# Designing a minibinder against a Dothideomycetes acylphosphatase

Target sequence: MSKRISYKVNGKVQGVCFRAYTVEEANKLGVTGYVKNAADGTVTGEAQGDDKKIQEFVQWLNKGPSAARVSGVEHSDIEPKQGEDGFKQ

Starting binder, 89 residues: SREREIEREMVAIALEKLREVAAKYGITKISNDMLDDIAEAAVFGNEKRLERIVKKYSAREAEMMREAYRLFGPEIEALRAELEALRRQ

Predicted complex (target, then binder):
């Protein structure tokens, strides 16, 4: 069963390669979705996969790339998409 | 981990070089997207990835990014080789 979340990563998270690392981690986990830099300085997106993969993905977001300083991750369940391929930035 | 330390150092070198080159190109502000993008080229990329990335920028911005890449490439060469070896494990 696929679960989809929206997420928002707070902290010093832009300009630190967060988007590229997120794509690489999502690909490793088999999670689909997207990531972007938001105007408010956060990193946001959506992610879809089974419960365990989404749990692992969120755990990774709380850590982030080494250059980032993640202060928190907000996420909430949203409706799954059909036919989504890959994870994009 | 050692992989994370290498990635952070490569990012720092790439960003420092981009900022050094920016004055030559009359560019006074570097967006967080551009910082992410040059870091991506350093850690995950090669010249082909850089050329794909720069298509979203103006000609002047793209040339600045290419010059920065040419300048930091030799500085991160040993780090990139070590990173690639670790990723094969």
């Amino acid at each position: 069963m696929s679960k989809r979340i929206s997420y928002k990563v707070n902290g010093k998270v832009q300009g630190v390669c967060f988007r590229a690392y997120t794509v690489e981690e999502a690909n490793k986990l088999g999670v689909t979705g997207y990531v972007k830099n938001a105007a408010d300085g956060t990193v946001t997106g959506e992610a879809q996969g089974d419960d365990k993969k989404i749990q692992e993905f969120v755990q990774w977001l709380n850590k982030g790339p080494s250059a980032a300083r993640v202060s928190g991750v907000e996420h909430s369940d949203i409706e799954p998409k059909q036919g989504e391929d890959g994870f994009k930035q | 981990s050692r992989e994370r330390e290498i990635e952070r150092e490569m990012v720092a070198i790439a960003l420092e070089k981009l900022r050094e080159v920016a004055a030559k190109y009359g560019i006074t502000k570097i967006s967080n997207d551009m910082l992410d993008d040059i870091a991506e080229a350093a850690v995950f990329g090669n010249e082909k990835r850089l050329e794909r990335i720069v298509k979203k920028y103006s000609a002047r911005e793209a040339e600045m990014m290419r010059e920065a890449y040419r300048l930091f490439g030799p500085e991160i060469e040993a780090l990139r080789a070590e990173l690639e070896a670790l990723r094969r494990q």

The site on the acylphosphatase includes a loop from Gln14 to Cys17, the following helix with Arg19, Ala20, Tyr21 and Glu24, and another loop around Ser66. The binder's helix 2 lies across the first loop and the target helix, while its helix 1 reaches Tyr21 and Ser66. All structures and binding effects here are computational estimates that only experiments could confirm.

## Helix 2 and its surroundings

The first variant swaps binder Glu7 to Tyr, Asp36 to Gly and Phe44 to Tyr, and is predicted to bind far worse than the start. Originally, Glu7 hydrogen-bonds to target Tyr21, Phe44 rests on the target helix, and Asp36 hydrogen-bonds to the backbone of target Gly15, Val16 and Cys17. Glycine has no side chain to do that job, but the variant has no reliable bound model, and the swaps cannot be judged separately.

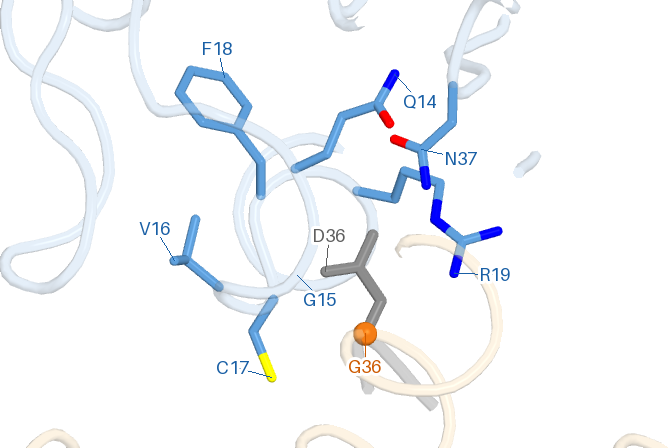
Binder Asp36 to Gly, with the old side chain in gray, the new residue in orange, and target Gln14 to Arg19 and Asn37 in blue. Throughout, dashed lines are the polar contacts of just the one model drawn; only those that persist from model to model count as bonds in the text.

Swapping binder Asp36 to Phe alone is also computed to be highly unfavorable. Besides holding the loop backbone, the aspartate forms a salt bridge with target Arg19 and a hydrogen bond with target Asn37. Where the phenylalanine would sit is uncertain, but a bulky, uncharged ring presumably cannot replace a small carboxylate among these hydrogen-bond donors.

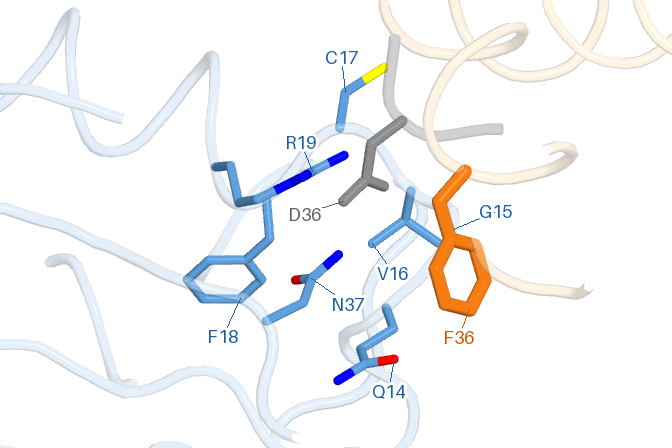
Binder Asp36 to Phe, beside target Gln14 to Arg19 and Asn37.

With Asn46 to Ser, Glu61 to Thr and Arg70 to Glu, the design is expected to be a weaker binder. Asn46 lies in a binder loop and the others in helix 4, all without lasting contact with the target. The variant cannot be placed with confidence, and the contacts do not explain the loss.

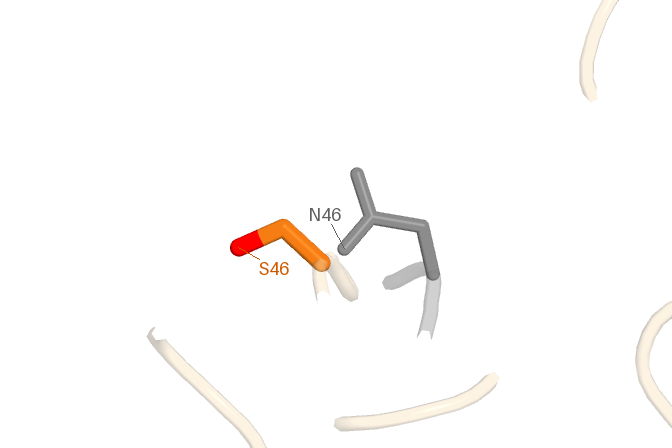
Binder Asn46 to Ser, with no target residue near enough to draw.

Binder Phe44 to Val is predicted to be damaging. The phenylalanine ring covers target Ala20, Tyr21 and Glu24. Valine is hydrophobic too, but probably too short to span that surface, although no dependable structure of this complex is available to check.

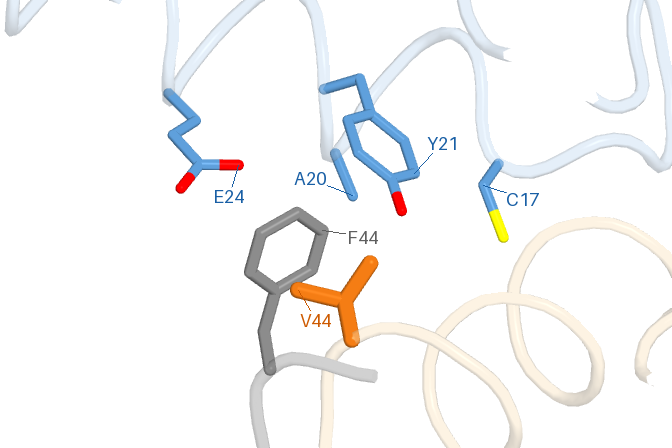
Binder Phe44 to Val, with target Cys17, Ala20, Tyr21 and Glu24.

A variant combining Asp36 to Ile, Ala39 to Val and Glu40 to Asp in helix 2 is predicted to bind far worse. In the start, Ala39 sits against target Cys17, and Glu40 touches target Ala20 and hydrogen-bonds to target Gln89. The new arrangement is unresolved. Losing the Asp36 carboxylate is a plausible cause, though crowding at 39 or shorter reach at 40 could contribute.

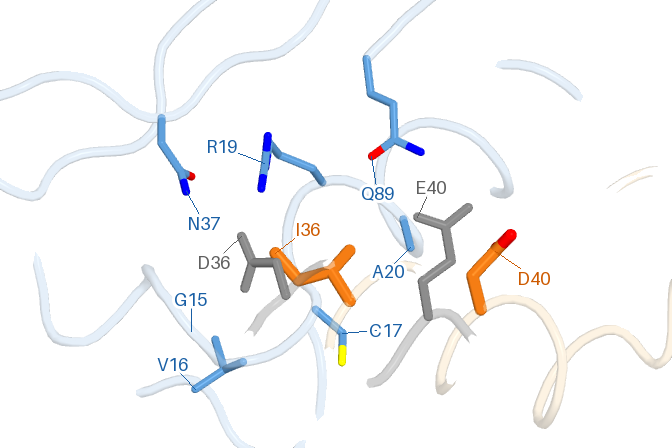
Binder Asp36 to Ile and Glu40 to Asp, with target Gly15 to Cys17, Arg19, Ala20, Asn37 and Gln89.

Together, binder Glu7 to Arg, Ala39 to Val and Phe44 to Met are computed to be strongly unfavorable. They reverse a charge beside target Tyr21, add bulk at target Cys17 and replace the ring on the target helix with a flexible chain. Any of these might hurt, and no trustworthy binding geometry emerges to tell them apart.

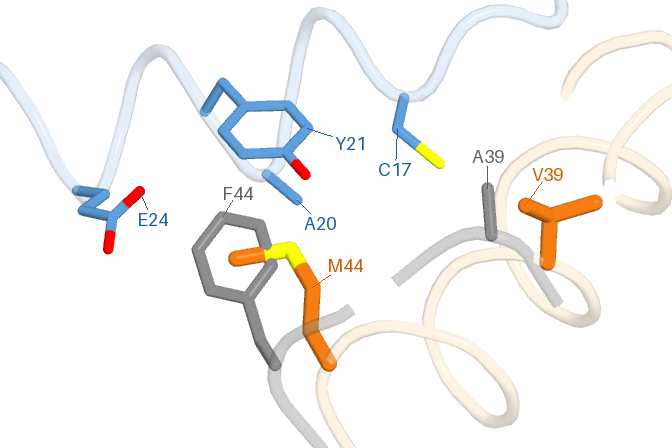
Binder Phe44 to Met and Ala39 to Val, with target Cys17, Ala20, Tyr21 and Glu24.

## Helix 1 and the supporting scaffold

Binder Arg4 to Glu is predicted to be tolerated, with about the same binding as the start. Both residues lie against target Ser66, although the backbone hydrogen bond seen with arginine is gone. That bond appears dispensable here, but the swap brings no gain and is not kept.

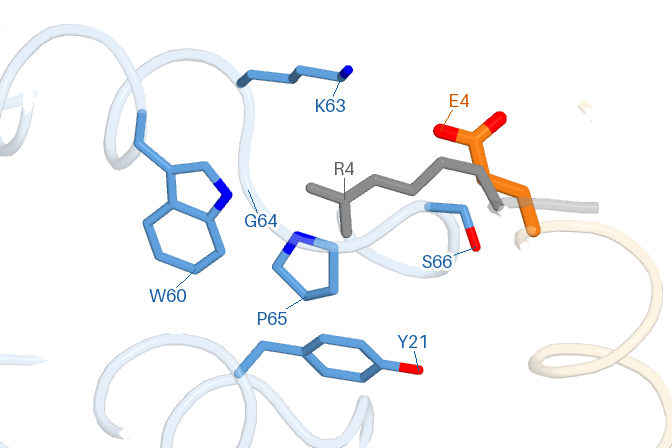
Binder Arg4 to Glu, with target Tyr21, Trp60 and Lys63 to Ser66.

The variant with Glu61 to Asp is predicted to bind better and becomes the best design so far. This helix 4 swap shortens the side chain and keeps its charge. Neither residue makes steady contact with the target, so the contacts offer no explanation. Asp61 is carried forward.

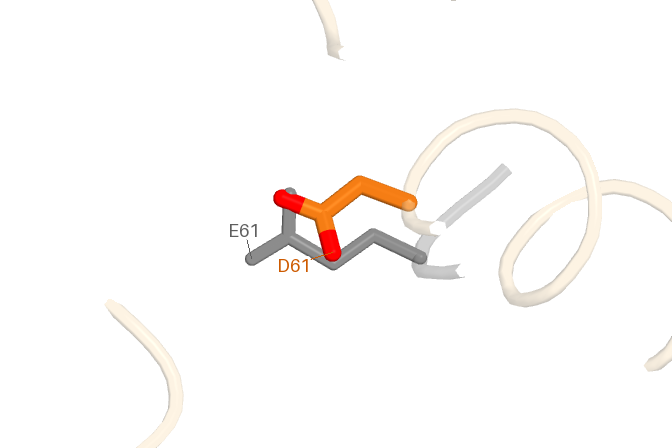
Binder Glu61 to Asp, with no target residue within drawing range.

On that background, binder Glu7 to Leu is predicted to be severely damaging. Glutamate both leans on target Tyr21 and hydrogen-bonds to it, whereas leucine could offer only nonpolar contact. The polar group may matter in this design, but the variant's placement is too uncertain to establish why.

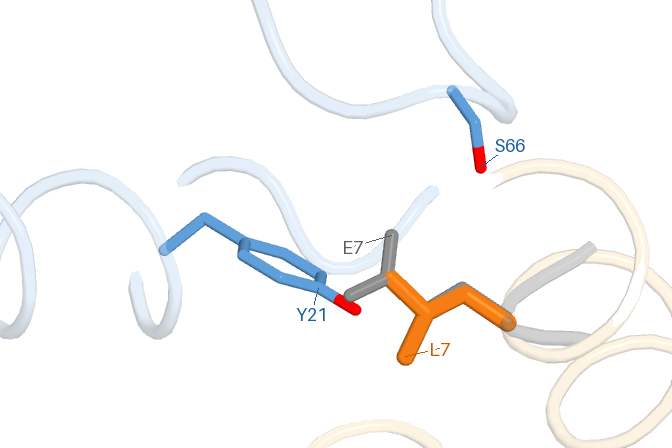
Binder Glu7 to Leu, laid onto the earlier design's pose, with target Tyr21 and Ser66.

## The rim near target Tyr21 and Gly15

Swapping Met34 to Phe, Val43 to Ile and Asn46 to Gly is expected to give a much weaker binder than the best design so far. Binder position 43 stays against target Tyr21, while 34 and 46 stay clear of the target. Elsewhere, binder Arg87 gains a hydrogen bond to Tyr21, and binder Arg4 loses hydrogen bonds to target Gly64 and Ser66, along with its closeness to the like-charged target Lys63. This suggests a shifted fit that cannot be assigned to one swap.

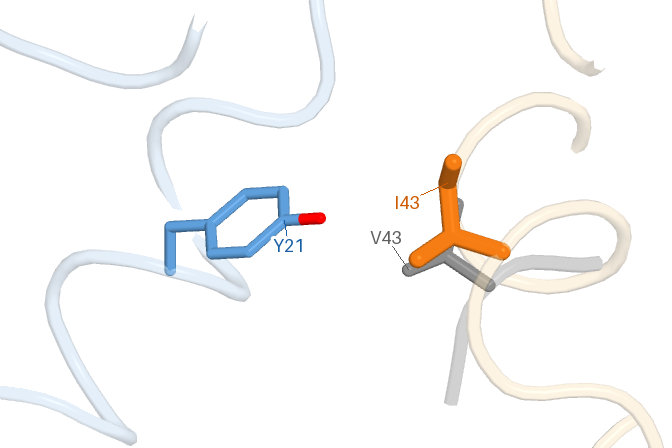
Binder Val43 to Ile, beside target Tyr21.

Binder Met34 to Phe, Leu35 to Lys and Lys55 to Arg are jointly computed to be unfavorable. Lysine meets target Gly15 as leucine does, and positions 34 and 55 have no persistent target partner. Binder Arg4 no longer sits near target Lys63, which should if anything ease repulsion, so the contacts leave the result unexplained.

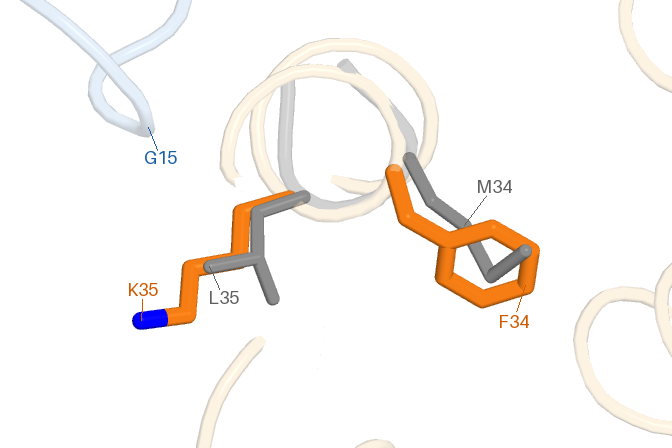
Binder Leu35 to Lys and Met34 to Phe, with target Gly15.

With Tyr25 to Phe in helix 1, the design is predicted to bind worse. Neither ring engages the target, yet binder Arg8 loses its contact with target Ser66. Removing the hydroxyl may indirectly alter how helix 1 sits.

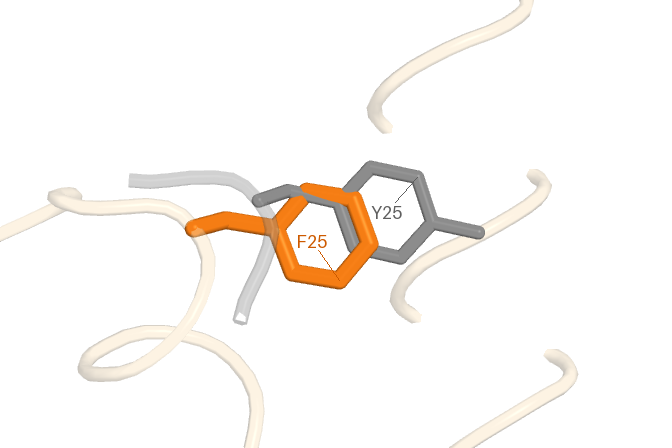
Binder Tyr25 to Phe, with no target residue close enough to show.

Binder Arg87 to Phe, in helix 4, is predicted to be very damaging. Arginine only grazes target Tyr21, and phenylalanine makes no stable contact. Binder Arg4 again parts from target Lys63, but these small changes do not account for so large a loss.

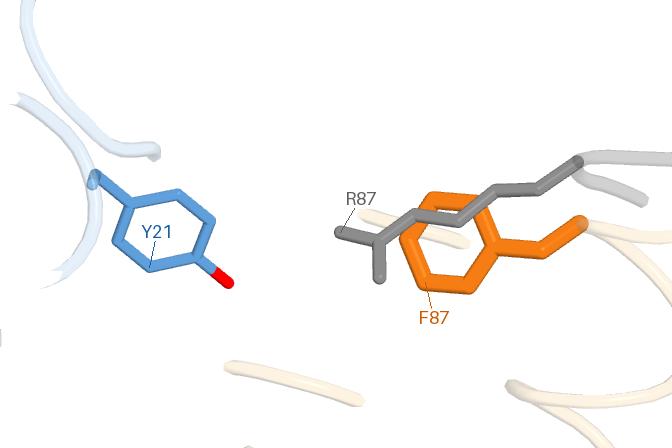
Binder Arg87 to Phe, with target Tyr21.

## Where helices 1 and 2 meet the target loops

A variant with Leu15 to Asn, Asn46 to Gly and Arg70 to Glu is predicted to bind far better. Binder Leu15 only brushes target Gly15, whereas asparagine hydrogen-bonds to its backbone, a good use of an amide beside a residue with no side chain. Binder Val11 also settles against target Val16 and Ala67, while Glu7 gives up its hydrogen bond to target Tyr21 and Phe44 its contact with target Cys17. Positions 46 and 70 remain off the interface. Asn15 offers the most direct explanation, but no variant isolates it. All three swaps are carried forward in the new best design so far.

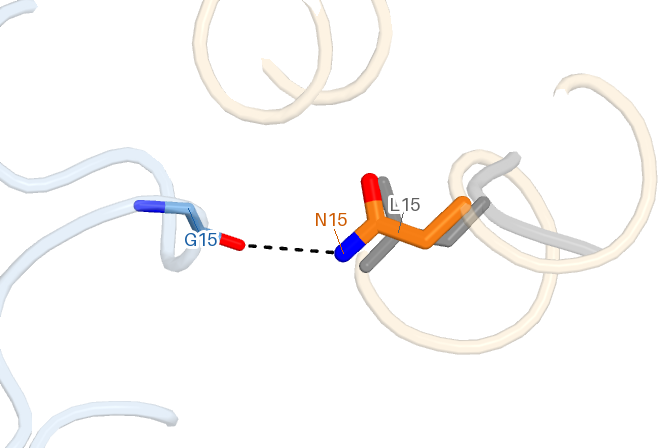
Binder Leu15 to Asn, beside target Gly15.

Against this design, binder Leu35 to Lys is computed to be highly unfavorable. Lysine makes fuller contact with target Gly15, and binder Glu7 regains its bond to target Tyr21. However, binder Asn15 loses its hydrogen bond to Gly15, and Val11 leaves target Val16. The longer, charged side chain may disturb helix 1's approach to the loop.

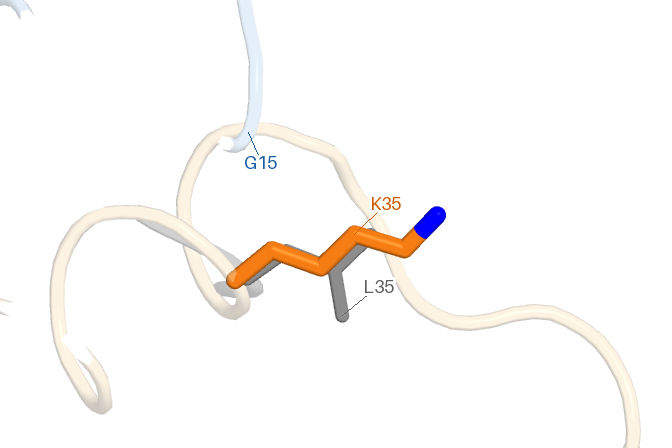
Binder Leu35 to Lys, beside target Gly15.

Swapping Arg8 to Glu is expected to make a far weaker binder. Arginine lies along target Ser66 and Ala67, while glutamate keeps Ala67 and forms a salt bridge with target Arg69. Binder Arg4 also ends up against that like-charged arginine and loses its bond to Ser66. Although Glu7 bonds to target Tyr21 again, Val11 leaves Ala67 and Asn15 releases target Gly15. The new salt bridge seems to come at the expense of helix 1's wider fit.

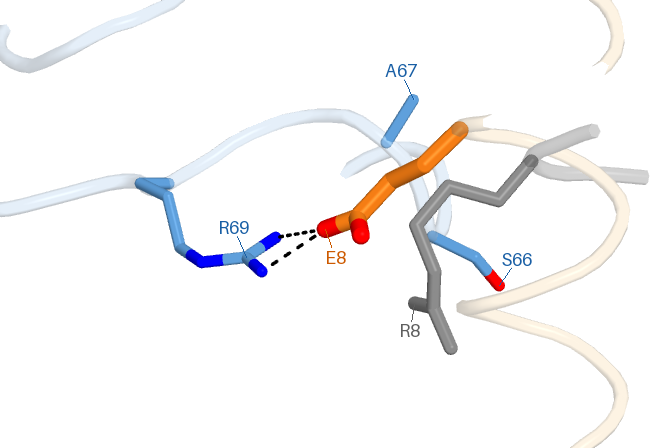
Binder Arg8 to Glu, with target Ser66, Ala67 and Arg69.

Binder Val43 to Ile on its own is predicted to be strongly damaging. Isoleucine keeps the contact with target Tyr21 and also reaches target Cys17, and binder Glu7 gains hydrogen bonds to target Tyr21 and Ser66. In exchange, binder Arg4 loses its bond to Ser66, Val11 comes off target Val16, and Phe44 comes off target Ala20. The extra carbon may wedge neighboring surfaces apart.

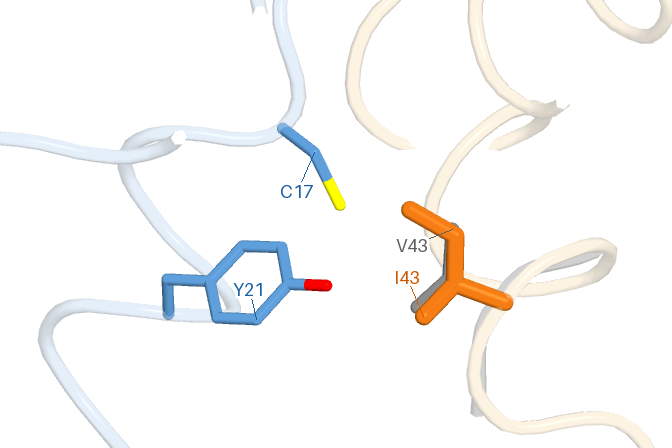
Binder Val43 to Ile, with target Cys17 and Tyr21.

The variant combining Leu35 to Lys, Val43 to Ile and Arg88 to Ala is predicted to bind far worse. Locally little changes: 35 skims target Gly15, 43 rests on target Tyr21, and 88 has no regular partner. Binder Glu7 recovers its Tyr21 bond, but Val11, Asn15 and Phe44 lose their holds on target Val16, Gly15 and Ala20, respectively. These losses echo those of the single swaps at 35 and 43.

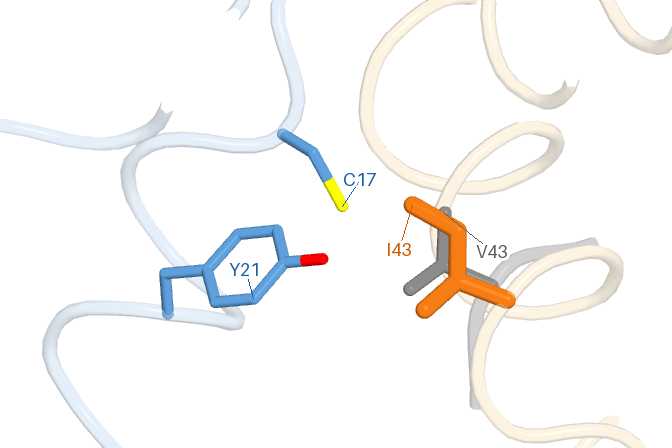
Binder Val43 to Ile in the combined variant, with target Cys17 and Tyr21.

## The whole interface

The best design overall carries Leu15 to Asn, Asn46 to Gly, Glu61 to Asp and Arg70 to Glu. It is predicted to bind far better than the start, with a confidently modelled interface.

Final sequence: SREREIEREMVAIANEKLREVAAKYGITKISNDMLDDIAEAAVFGGEKRLERIVKKYSARDAEMMREAYELFGPEIEALRAELEALRRQ

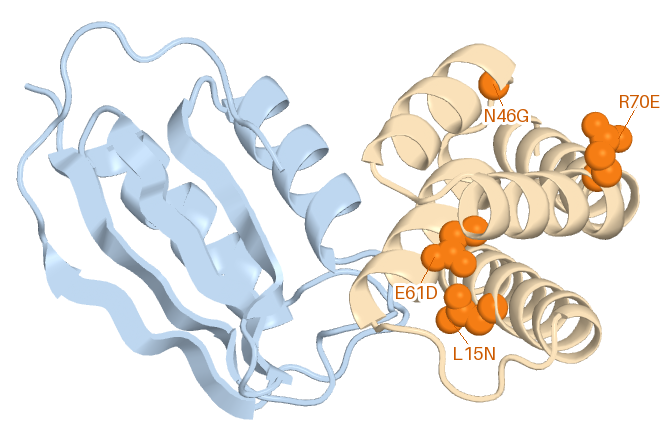
The final complex, with the target in pale blue, the binder in pale orange and side chains that differ from the start as orange spheres.

The predictions favor an acidic helix 2 centered on Asp36, whose carboxylate meets the target's Gly15 to Cys17 backbone, Arg19 and Asn37. Binder Asp33 and Asp37 also pair with Arg19, and Asn32 bonds to target Gln14, though these are not varied. Farther along, the favored design keeps a small Ala39 against target Cys17 and Glu40 reaching target Gln89. Single swaps support a compact valine at 43 and a broad aromatic ring at 44 against the target helix.

On helix 1, the predictions favor Arg8 along target Ser66 and Ala67, a small hydrophobic Val11 against target Val16 and Ala67, and the Asn15 amide at the target's Gly15 backbone. Position 4 accepts glutamate in the starting design. Glutamate is preferred over leucine at 7, although its hydrogen bond to target Tyr21 is absent from the best design.

The models disfavor replacing Asp36 with a nonpolar residue, shrinking Phe44, enlarging Val43, and placing lysine at 35, glutamate at 8, or phenylalanine at 25 or 87. A new local contact is no guarantee of better predicted binding when helix 1 loses its fit against the target loops.